# An antibody Fv against a Photobacterium DUF3630 protein

The target was a DUF3630 domain-containing protein from Photobacterium, possibly a single domain of it. The site comprised several strands and their adjoining loops. Every structure and binding effect described here was computed, and none was measured.

Target sequence: MKRGLIIDNNLTVNKTAILRVEFDSSFIILFFADQTVINICLKQDELHFSSDQAYYLVEAEFKRVQTEIQAYLDSEL

Starting Fv: VH: QVQLKQSGPGLVQPGGSLSITCTVSGFSLTDSYIHWVRQSPGKGLEWLGVILYTDLKLYNTPFTSRLSINKDNSKSQVFFKMNSLQSNDTAIYYCARSTYPNRKSFDYWGQGTLVTVSA VL: DIQMTQSPVILSVSPGERVSFSCRASQSIDDKLHWYQQRTNGSPRLLIKYASTLQSGIPSRFSGSGSGTDFTLSINSVESEDIADYYCQQGEGALRTFGAGTKLELK

The predicted pose of the binder on its target:
């Protein structure tokens, strides 16, 4: 099983450390066991997110991350 | 009992700033979203933005350069600030709650704050 | 942006009549349409969520229907307390938008 989830060039996280995920069409929030929270935001011209702790992904990468997390969660059920 | 209570009405001069505090009770800001919506005769109901139970905010396009939403979970307060107000910003400003699973409908609203920008 | 068009601007009815409010989206929003009531001097009040689900505490004379682009709010027997403005709001897009509203008044 591939445990790593690549967020971007500078961040890979361990999928097995995810406690909870909040999905939306424009963002994903990952909650980790060590109390780390990661905000993943869809980067589009009309979407104006603000956060000190956000990773901004273009649509293709946002969908890749979303699909990979969902596949992992489905495999654990 | 779920309540959202807003700070009182404001008079703002053109170019001035608006600050509104929304104090919530009966629920926690750590598991709810707080939205801001304004209502004016010219534009009706306009969604301005949202702050999630994290520090993540999403602002509507026309307001991105002058809107800031922040919160203090321990005080159960959400802070709305908008700069560079002009006469067409005269409106009633509301805070409104959404919560899982219906994060995009607004089930409880504050009483509204009338903001008048002097001509 | 997804534009929401409400019609008519004003509905005039007698007590006890059935009334319907129309809301149209500029693109498909599936079932992600919510209805609000606003009485004079009041805040908006959620009536219907997800096109057809009645919010807790809302009288059963209210109902909603539709999907895609065309949505209807109905009151099967209007009461005097129903005199208000009615708004639809889409929740499909990341950015929420409201219709311009329909005013319900008594003849």
């Amino acid at each position: 099983m591939k445990r790593g989830l690549i967020i971007d060039n500078n961040l890979t996280v361990n999928k097995t450390a995810i406690l909870r995920v909040e999905f939306d069409s424009s963002f994903i929030i990952l909650f980790f066991a060590d109390q780390t929270v990661i905000n993943i935001c869809l980067k589009q011209d009309e979407l104006h997110f603000s956060s000190d702790q956000a990773y901004y992904l273009v649509e293709a990468e946002f969908k890749r991350v979303q699909t990979e997390i969902q596949a992992y969660l489905d495999s654990e059920l | 009992q779920v309540q959202l209570k807003q700070s009182g009405p404001g008079l703002v001069q053109p170019g001035g700033s608006l600050s509104i505090t929304c104090t919530v009770s009966g629920f926690s800001l750590t598991d709810s979203y707080i939205h801001w919506v304004r209502q004016s005769p010219g534009k009706g109901l306009e969604w301005l933005g949202v702050i999630l139970y994290t520090d993540l905010k999403l602002y509507n396009t026309p307001f991105t350069s002058r809107l800031s939403i922040n919160k203090d979970n321990s005080k159960s307060q959400v802070f709305f600030k908008m700069n560079s107000l002009q006469s067409n910003d005269t409106a009633i400003y509301y805070c409104a709650r959404s919560t899982y699973p219906n994060r995009k409908s607004f089930d409880y609203w504050g009483q509204g704050t009338l903001v008048t920008v002097s001509a | 942006d997804i534009q929401m068009t409400q019609s008519p601007v004003i509905l005039s009815v007698s007590p006890g009549e059935r009334v319907s409010f129309s809301c149209r989206a500029s693109q498909s929003i599936d079932d992600k349409l919510h209805w609000y009531q606003q009485r004079t001097n009041g805040s908006p009040r959620l009536l219907i969520k997800y096109a057809s689900t009645l919010q807790s505490g809302i009288p059963s004379r209210f109902s909603g229907s539709g999907s895609g682009t065309d949505f209807t709010l109905s009151i099967n027997s209007v009461e005097s307390e129903d005199i208000a403005d009615y708004y639809c709001q889409q929740g499909e897009g990341a950015l929420r938008t409201f219709g311009a509203g329909t005013k319900l008044e008594l003849k």

Numbering runs sequentially along each chain. At the start, heavy-chain CDR-H2 covered the target's hydrophobic Phe27, Ile29, Phe31 and Phe49 and paired backbones with its His48 and Ser50. CDR-H3 formed salt bridges with target Glu22 and Asp24.

## CDR-L3 and the target's loops

The first variant changed light-chain glycine 93 to lysine and alanine 94 to serine. Gly93 had no lasting contact, and Ala94 only grazed target Ser26 and Leu47. The predicted grip on the target tightened, and both edits entered the running best. Lys93 formed a salt bridge with target Glu46, while Ser94 hydrogen-bonded to target Asp24, Ser25 and Ser26. Both plausibly suited these polar, acidic loops, though their shares could not be separated.

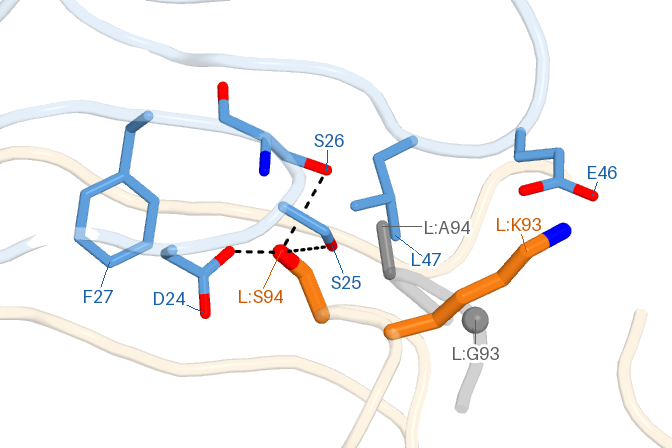
Light-chain glycine 93 to lysine and alanine 94 to serine near target Asp24, Ser25, Ser26 and Glu46, with old side chains gray, new ones orange and target residues blue. Dashes in these pictures mark polar contacts in a single prediction; the description keeps to bonds found in a majority of the models.

## CDR-H2 and CDR-L3 around Phe27

The next variant changed heavy-chain leucine 52 to glutamine and aspartate 55 to asparagine, with light-chain glutamate 92 and leucine 95 each to glycine. Leu52 had packed against target Phe27 and Leu95 against target Leu47; Asp55 and Glu92 had only brushed target Ser50 and Ser25, respectively. The set amounted to a large downgrade in predicted binding. No reliable complex emerged, perhaps because hydrophobic packing was removed from both chains.

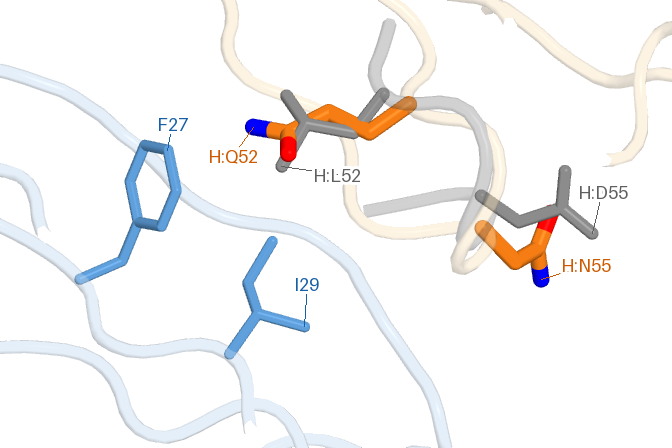
Heavy-chain leucine 52 to glutamine and aspartate 55 to asparagine, with target Phe27 and Ile29.

Heavy-chain lysine 57 to tyrosine came with light-chain serine 94 to histidine. Lys57 had paired backbones with target Ser50, and Ser94 had bonded to the target's Asp24 loop. Given these edits, the variant was expected to fall far short of the running best. Its placement was uncertain. Histidine may have been too bulky for the loop, although the tyrosine could also have been responsible.

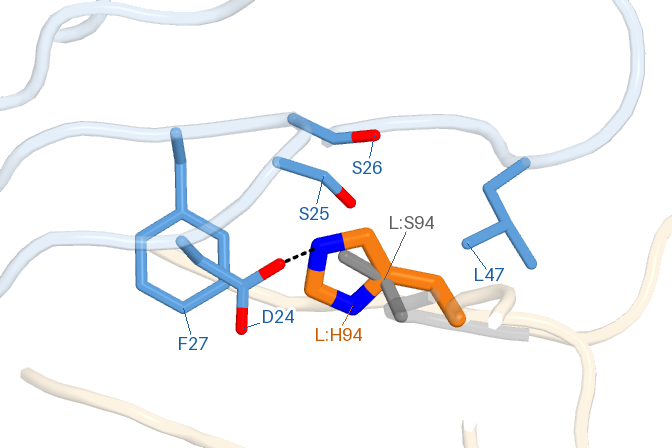
Light-chain serine 94 to histidine, with target Asp24, Ser25 and Ser26.

Heavy-chain leucine 58 to phenylalanine was paired with light-chain lysine 93 to isoleucine. Leu58 had rested on target Phe27 and Phe49, and Lys93 had bridged to target Glu46. The variant was annotated as lowering predicted affinity. Phe58 additionally reached target Ser26 and Leu47, and Ile93 lay against target Asp24 and Phe27. The extra packing apparently did not offset the lost salt bridge and light-chain Glu92 moving near the like-charged target Asp24.

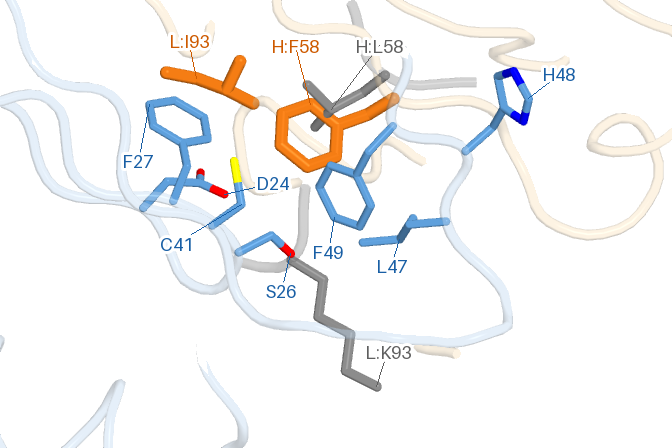
Heavy-chain leucine 58 to phenylalanine and light-chain lysine 93 to isoleucine, with target Asp24, Phe27, Leu47 and Phe49.

## The heavy chain at Glu22 and the His48 strand

One variant changed heavy-chain tyrosine 33 to leucine, leucine 52 to aspartate, tyrosine 53 to phenylalanine and arginine 103 to aspartate. Both tyrosines and the arginine had bonded to target Glu22. Tyr33 and Leu52 had also covered target Phe27, and Tyr53 target Phe31. This binder was predicted to bind far less avidly than the running best. It could not be positioned with confidence, plausibly because Glu22 lost its partners while new negative charges faced an acidic and hydrophobic surface.

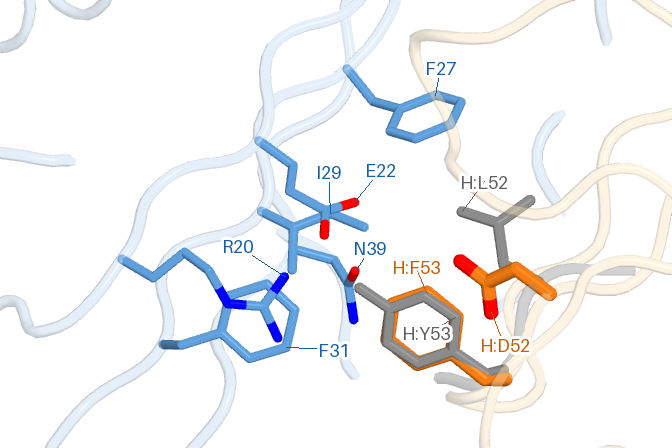
Heavy-chain tyrosine 53 to phenylalanine and leucine 52 to aspartate, with target Glu22, Phe27 and Phe31.

Heavy-chain tyrosine 53 to lysine accompanied tyrosine 59 to tryptophan. Tyr53 had touched target Glu22 and Phe31, and Tyr59 had paired backbones with target His48. With the running best as the baseline, the pair lowered predicted affinity. Trp59 kept the backbone bond and added packing on His48. Lys53 bridged to Glu22, but it left Phe31 and sat near the positive target Arg20, which may have outweighed those gains.

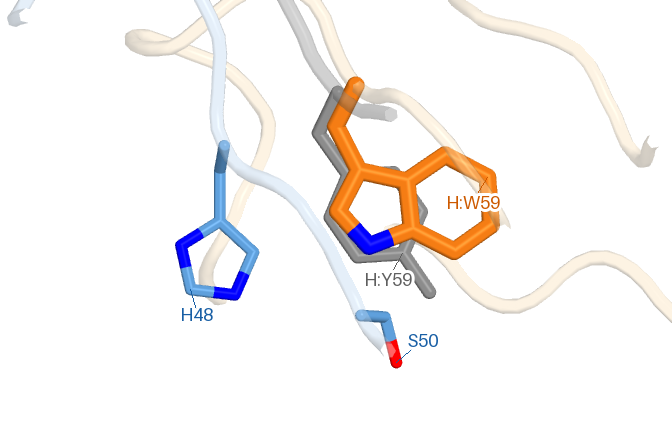
Heavy-chain tyrosine 59 to tryptophan, with target His48 and Ser50.

Next came heavy-chain leucine 58 to alanine and arginine 103 to proline. Leu58 had contacted target Phe27 and Phe49; Arg103 had bridged to target Glu22 while lying near target Arg20. The modelled grip neither tightened nor loosened appreciably, and the edits were not kept. Ala58 retained only Phe49, and Pro103 made no stable contact. The salt bridge seemed dispensable, perhaps because repulsion from Arg20 had offset it.

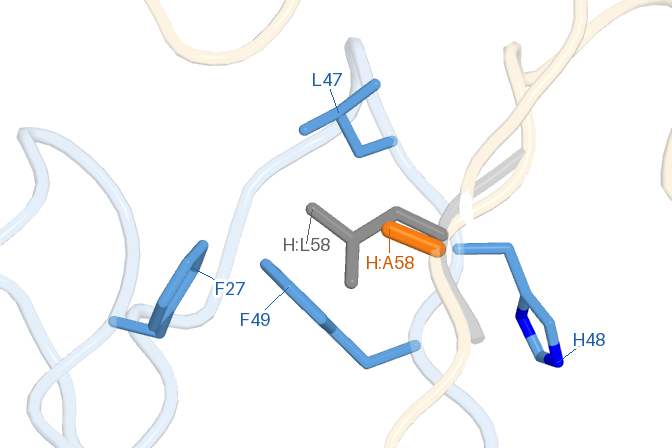
Heavy-chain leucine 58 to alanine, with target Phe27 and Phe49.

## The Asp24 loop

Heavy-chain lysine 104 to phenylalanine was combined with light-chain serine 94 to proline. Lys104 had bridged to target Asp24, and Ser94 had hydrogen-bonded across the same loop. The result was a downgrade in computed binding. Phe104 lay against Asp24 and Pro94 against target Ser26 and Leu47, while the light-chain Lys93 bridge to target Glu46 disappeared. Nonpolar packing was probably a poor substitute for polar bonds here.

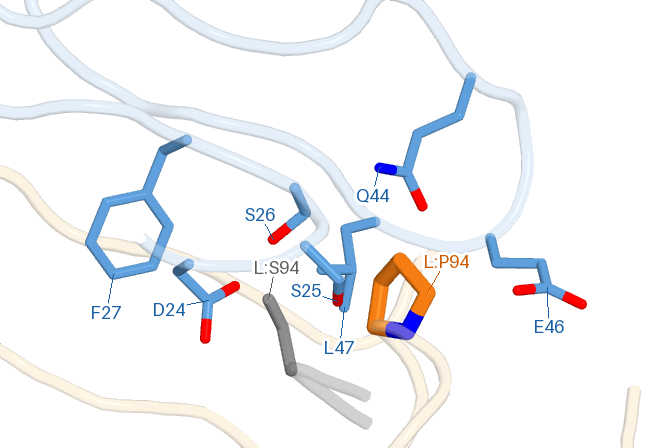
Light-chain serine 94 to proline, with target Asp24, Ser25, Ser26 and Leu47.

## CDR-H2 and its neighbours across the strands

Another variant changed heavy-chain threonine 54 to tryptophan, lysine 57 to isoleucine, leucine 58 to lysine and arginine 103 to tyrosine. Thr54 had touched target Ile29, Val37 and Asn39. Lys57 had met target Ser50, Leu58 target Phe27 and Phe49, and Arg103 target Glu22. The variant was expected to bind far more weakly than the running best. No dependable arrangement was found. Crowding at position 54 and a charge against the phenylalanines were possible causes.

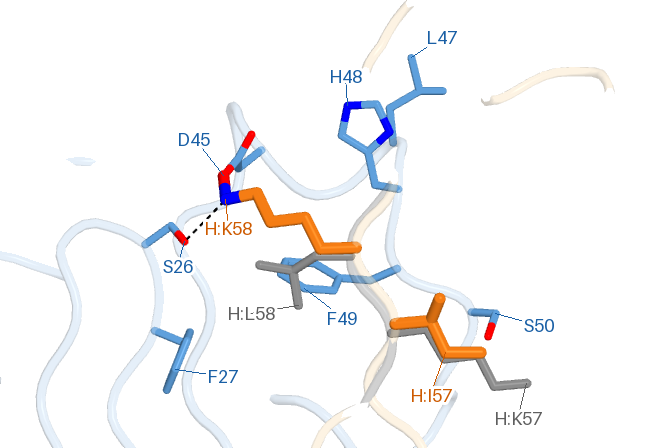
Heavy-chain leucine 58 to lysine and lysine 57 to isoleucine, with target Phe27, Phe49 and Ser50.

Heavy-chain leucine 52 to phenylalanine went with threonine 54 to serine. Leu52 had covered target Phe27, while Thr54 had packed against target Ile29 and Val37 and bonded to target Asn39. The prediction classed this variant as affinity-lowering. Phe52 reached both Phe27 and Ile29, and Ser54 kept Ile29 and Asn39 but lost Val37. Heavy-chain Tyr33 and Leu58 came off Phe27, suggesting that the larger ring disturbed its neighbours.

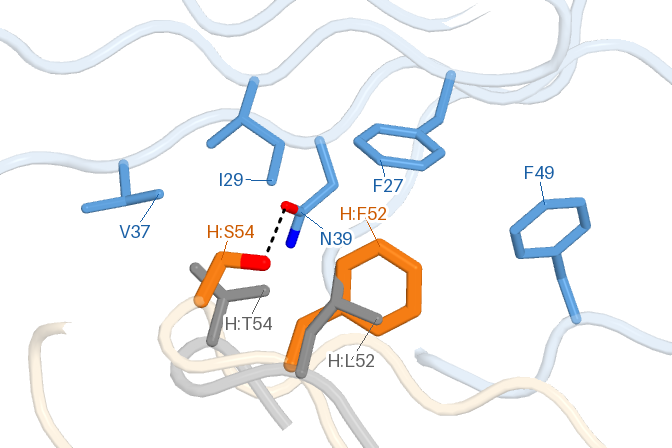
Heavy-chain leucine 52 to phenylalanine and threonine 54 to serine, with target Phe27, Ile29, Val37 and Asn39.

Heavy-chain aspartate 55 to asparagine returned, now with heavy-chain phenylalanine 106 to leucine. Asp55 had skimmed target Ser50, and Phe106 had no persistent contact. This binder was predicted to bind more avidly and became the running best, carrying both edits forward. Asn55 lightly touched target Ser50 and Asp52, Leu106 stayed off the target, and heavy-chain Arg103 no longer sat near target Arg20. Removing a negative charge near Asp52 may have helped, but the contacts did not settle the cause.

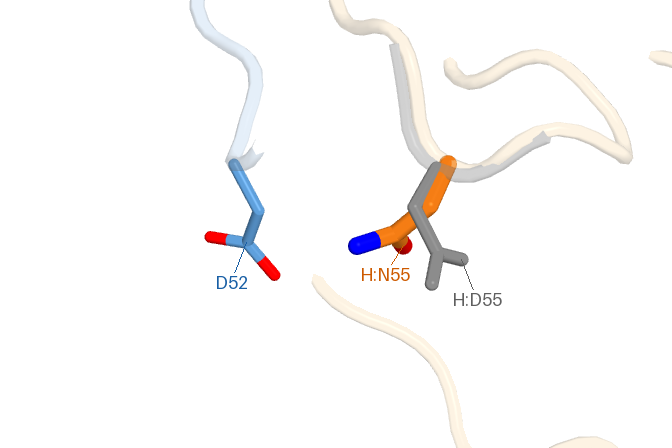
Heavy-chain aspartate 55 to asparagine, with target Asp52.

## The hydrophobic face from Phe27 to Phe49

Heavy-chain leucine 52 to arginine was tried with light-chain leucine 95 to isoleucine. Leu52 had lain on target Phe27, and Leu95 on target Glu46 and Leu47. Against the running best, the pair sharply lowered predicted affinity. The model gave no trustworthy binding position. Like glutamine and aspartate, arginine probably suited the hydrophobic patch poorly, though an effect of isoleucine's different branching could not be excluded.

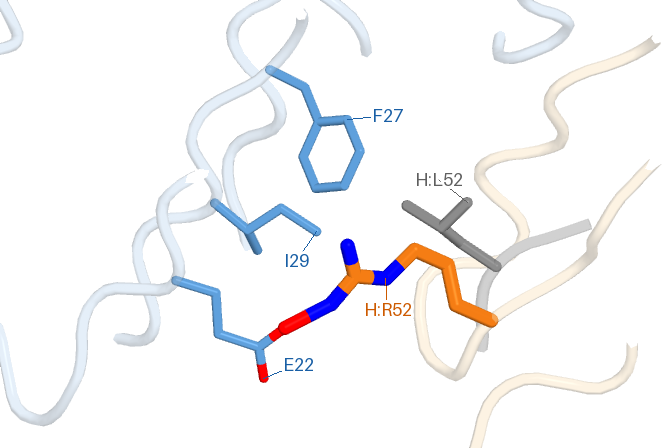
Heavy-chain leucine 52 to arginine, with target Glu22, Phe27 and Ile29.

A further variant changed heavy-chain leucine 52 to tyrosine, leucine 58 to valine, tyrosine 59 to serine and arginine 103 to methionine. Both leucines had touched target Phe27, and Leu58 also Phe49. Tyr59 had packed and paired with target His48, and Arg103 had bridged to target Glu22. The computed grip loosened greatly. Tyr52 added target Ile29, and Val58 traded Phe27 for target Leu47. Ser59 kept only its backbone bond, and Met103 merely grazed Glu22 and target Phe23. Heavy-chain Tyr33 again left Phe27, so aromatic bulk at 52 may have compounded the lost His48 packing.

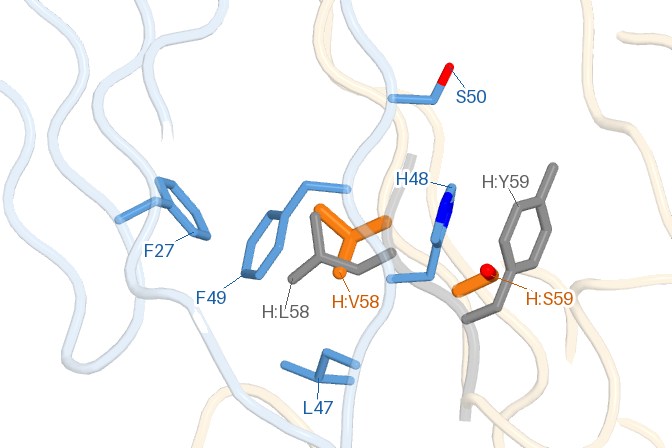
Heavy-chain leucine 58 to valine and tyrosine 59 to serine, with target Phe27, Leu47, His48 and Phe49.

Heavy-chain tyrosine 33 to phenylalanine, leucine 52 to isoleucine and leucine 58 to valine were joined by light-chain glutamate 92 to tyrosine. The heavy-chain residues had all touched target Phe27, Tyr33 had bonded to target Glu22, and Glu92's backbone to target Ser25. The set was about neutral for predicted binding and was not adopted. Phe33 kept only Phe27, Ile52 added target Ile29, Val58 contacted target Leu47 and Phe49, and Tyr92 brushed Ser25. Similar hydrophobic shapes seemed tolerated, making Val58 an unlikely sole cause of the preceding drop.

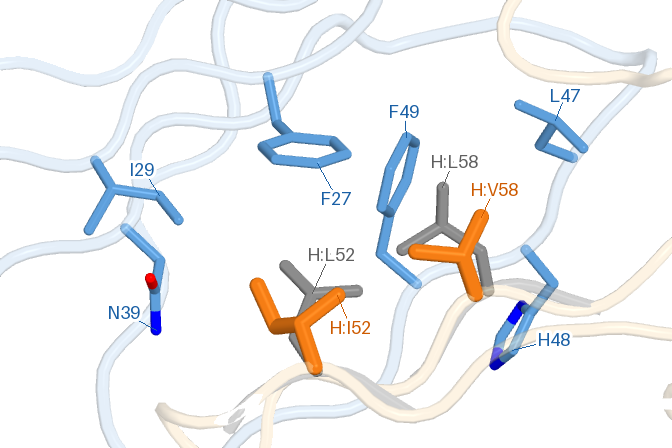
Heavy-chain leucine 58 to valine and leucine 52 to isoleucine, with target Phe27, Ile29, Leu47 and Phe49.

Heavy-chain leucine 56 to tyrosine came with tyrosine 59 to arginine. Leu56 had nestled among target Phe27, Asn39, Cys41 and Phe49, and Tyr59 had lain along target His48. Given these edits, expected binding fell far below the running best. The complex could not be modelled reliably. Tyrosine may have overfilled the leucine's niche, but the arginine's effect was not separable.

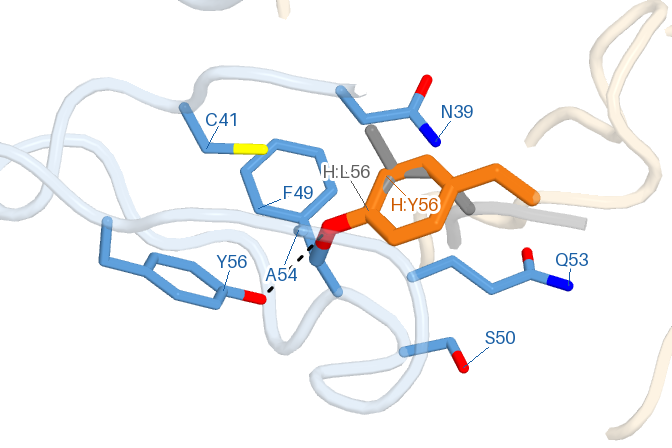
Heavy-chain leucine 56 to tyrosine, with target Asn39, Cys41 and Phe49.

## CDR-H1 and positions off the contact surface

Heavy-chain tyrosine 33 to asparagine, serine 98 to alanine and leucine 106 to isoleucine were combined with light-chain glycine 91 to serine. Only Tyr33 had steadily engaged the target, at Glu22 and Phe27. The variant was annotated as enhancing predicted affinity and became the running best. None of the new residues held a contact, and heavy-chain Thr54 lost target Val37 and Asn39. The contacts did not explain the gain; altered loop support was one possibility.

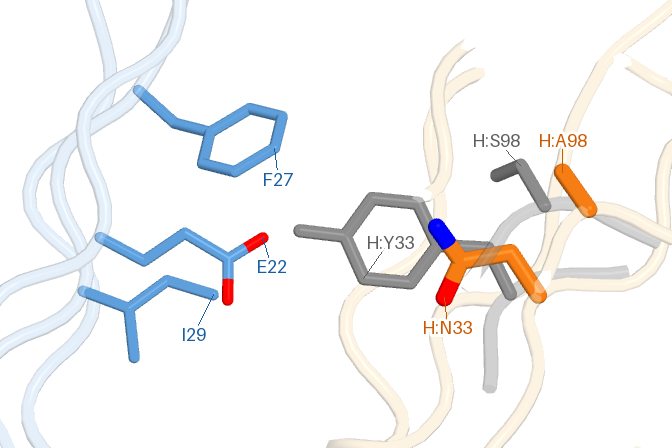
Heavy-chain tyrosine 33 to asparagine and serine 98 to alanine, with target Glu22, Phe27 and Ile29.

## The whole interface

That variant was the best overall, with a confidently modelled interface and far better predicted binding than the start. It carried heavy-chain Asn33, Asn55, Ala98 and Ile106, and light-chain Ser91, Lys93 and Ser94.

Final Fv: VH: QVQLKQSGPGLVQPGGSLSITCTVSGFSLTDSNIHWVRQSPGKGLEWLGVILYTNLKLYNTPFTSRLSINKDNSKSQVFFKMNSLQSNDTAIYYCARATYPNRKSIDYWGQGTLVTVSA VL: DIQMTQSPVILSVSPGERVSFSCRASQSIDDKLHWYQQRTNGSPRLLIKYASTLQSGIPSRFSGSGSGTDFTLSINSVESEDIADYYCQQSEKSLRTFGAGTKLELK

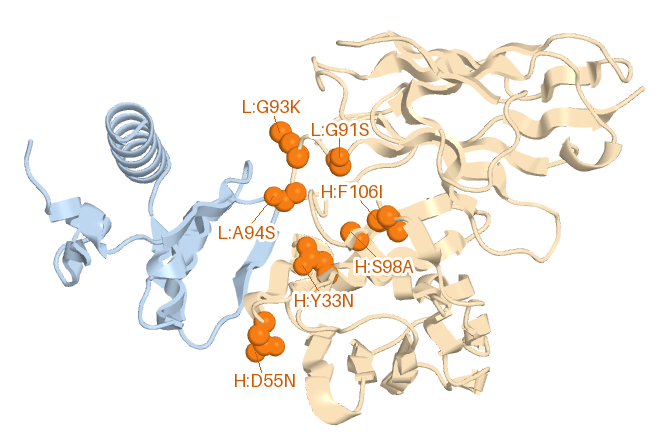
The final complex, with the target pale blue, the binder pale orange and side chains differing from the start as orange spheres.

The predictions favored aliphatic side chains on the target's hydrophobic face: heavy-chain Leu52 on Phe27, Leu56 and Leu58 on Phe27 and Phe49, and light-chain Leu95 on Leu47. Heavy-chain Tyr53 served both target Glu22 and Phe31, while Lys57 and Tyr59 paired backbones with target Ser50 and His48.

On the target's acidic loops, they favored light-chain Lys93 at Glu46, heavy-chain Lys104 at Asp24, and a small hydrogen-bonding side chain, light-chain Ser94, against Asp24 to Ser26. Heavy-chain Tyr33 and Arg103 appeared replaceable.

Because edits always came in groups, the cautions remained inferences. The predictions disfavored polar, charged or aromatic residues at heavy-chain 52, large rings at 54 and 56, aromatic or charged residues at 58, and trading the polar bonds to the target's loops for nonpolar packing.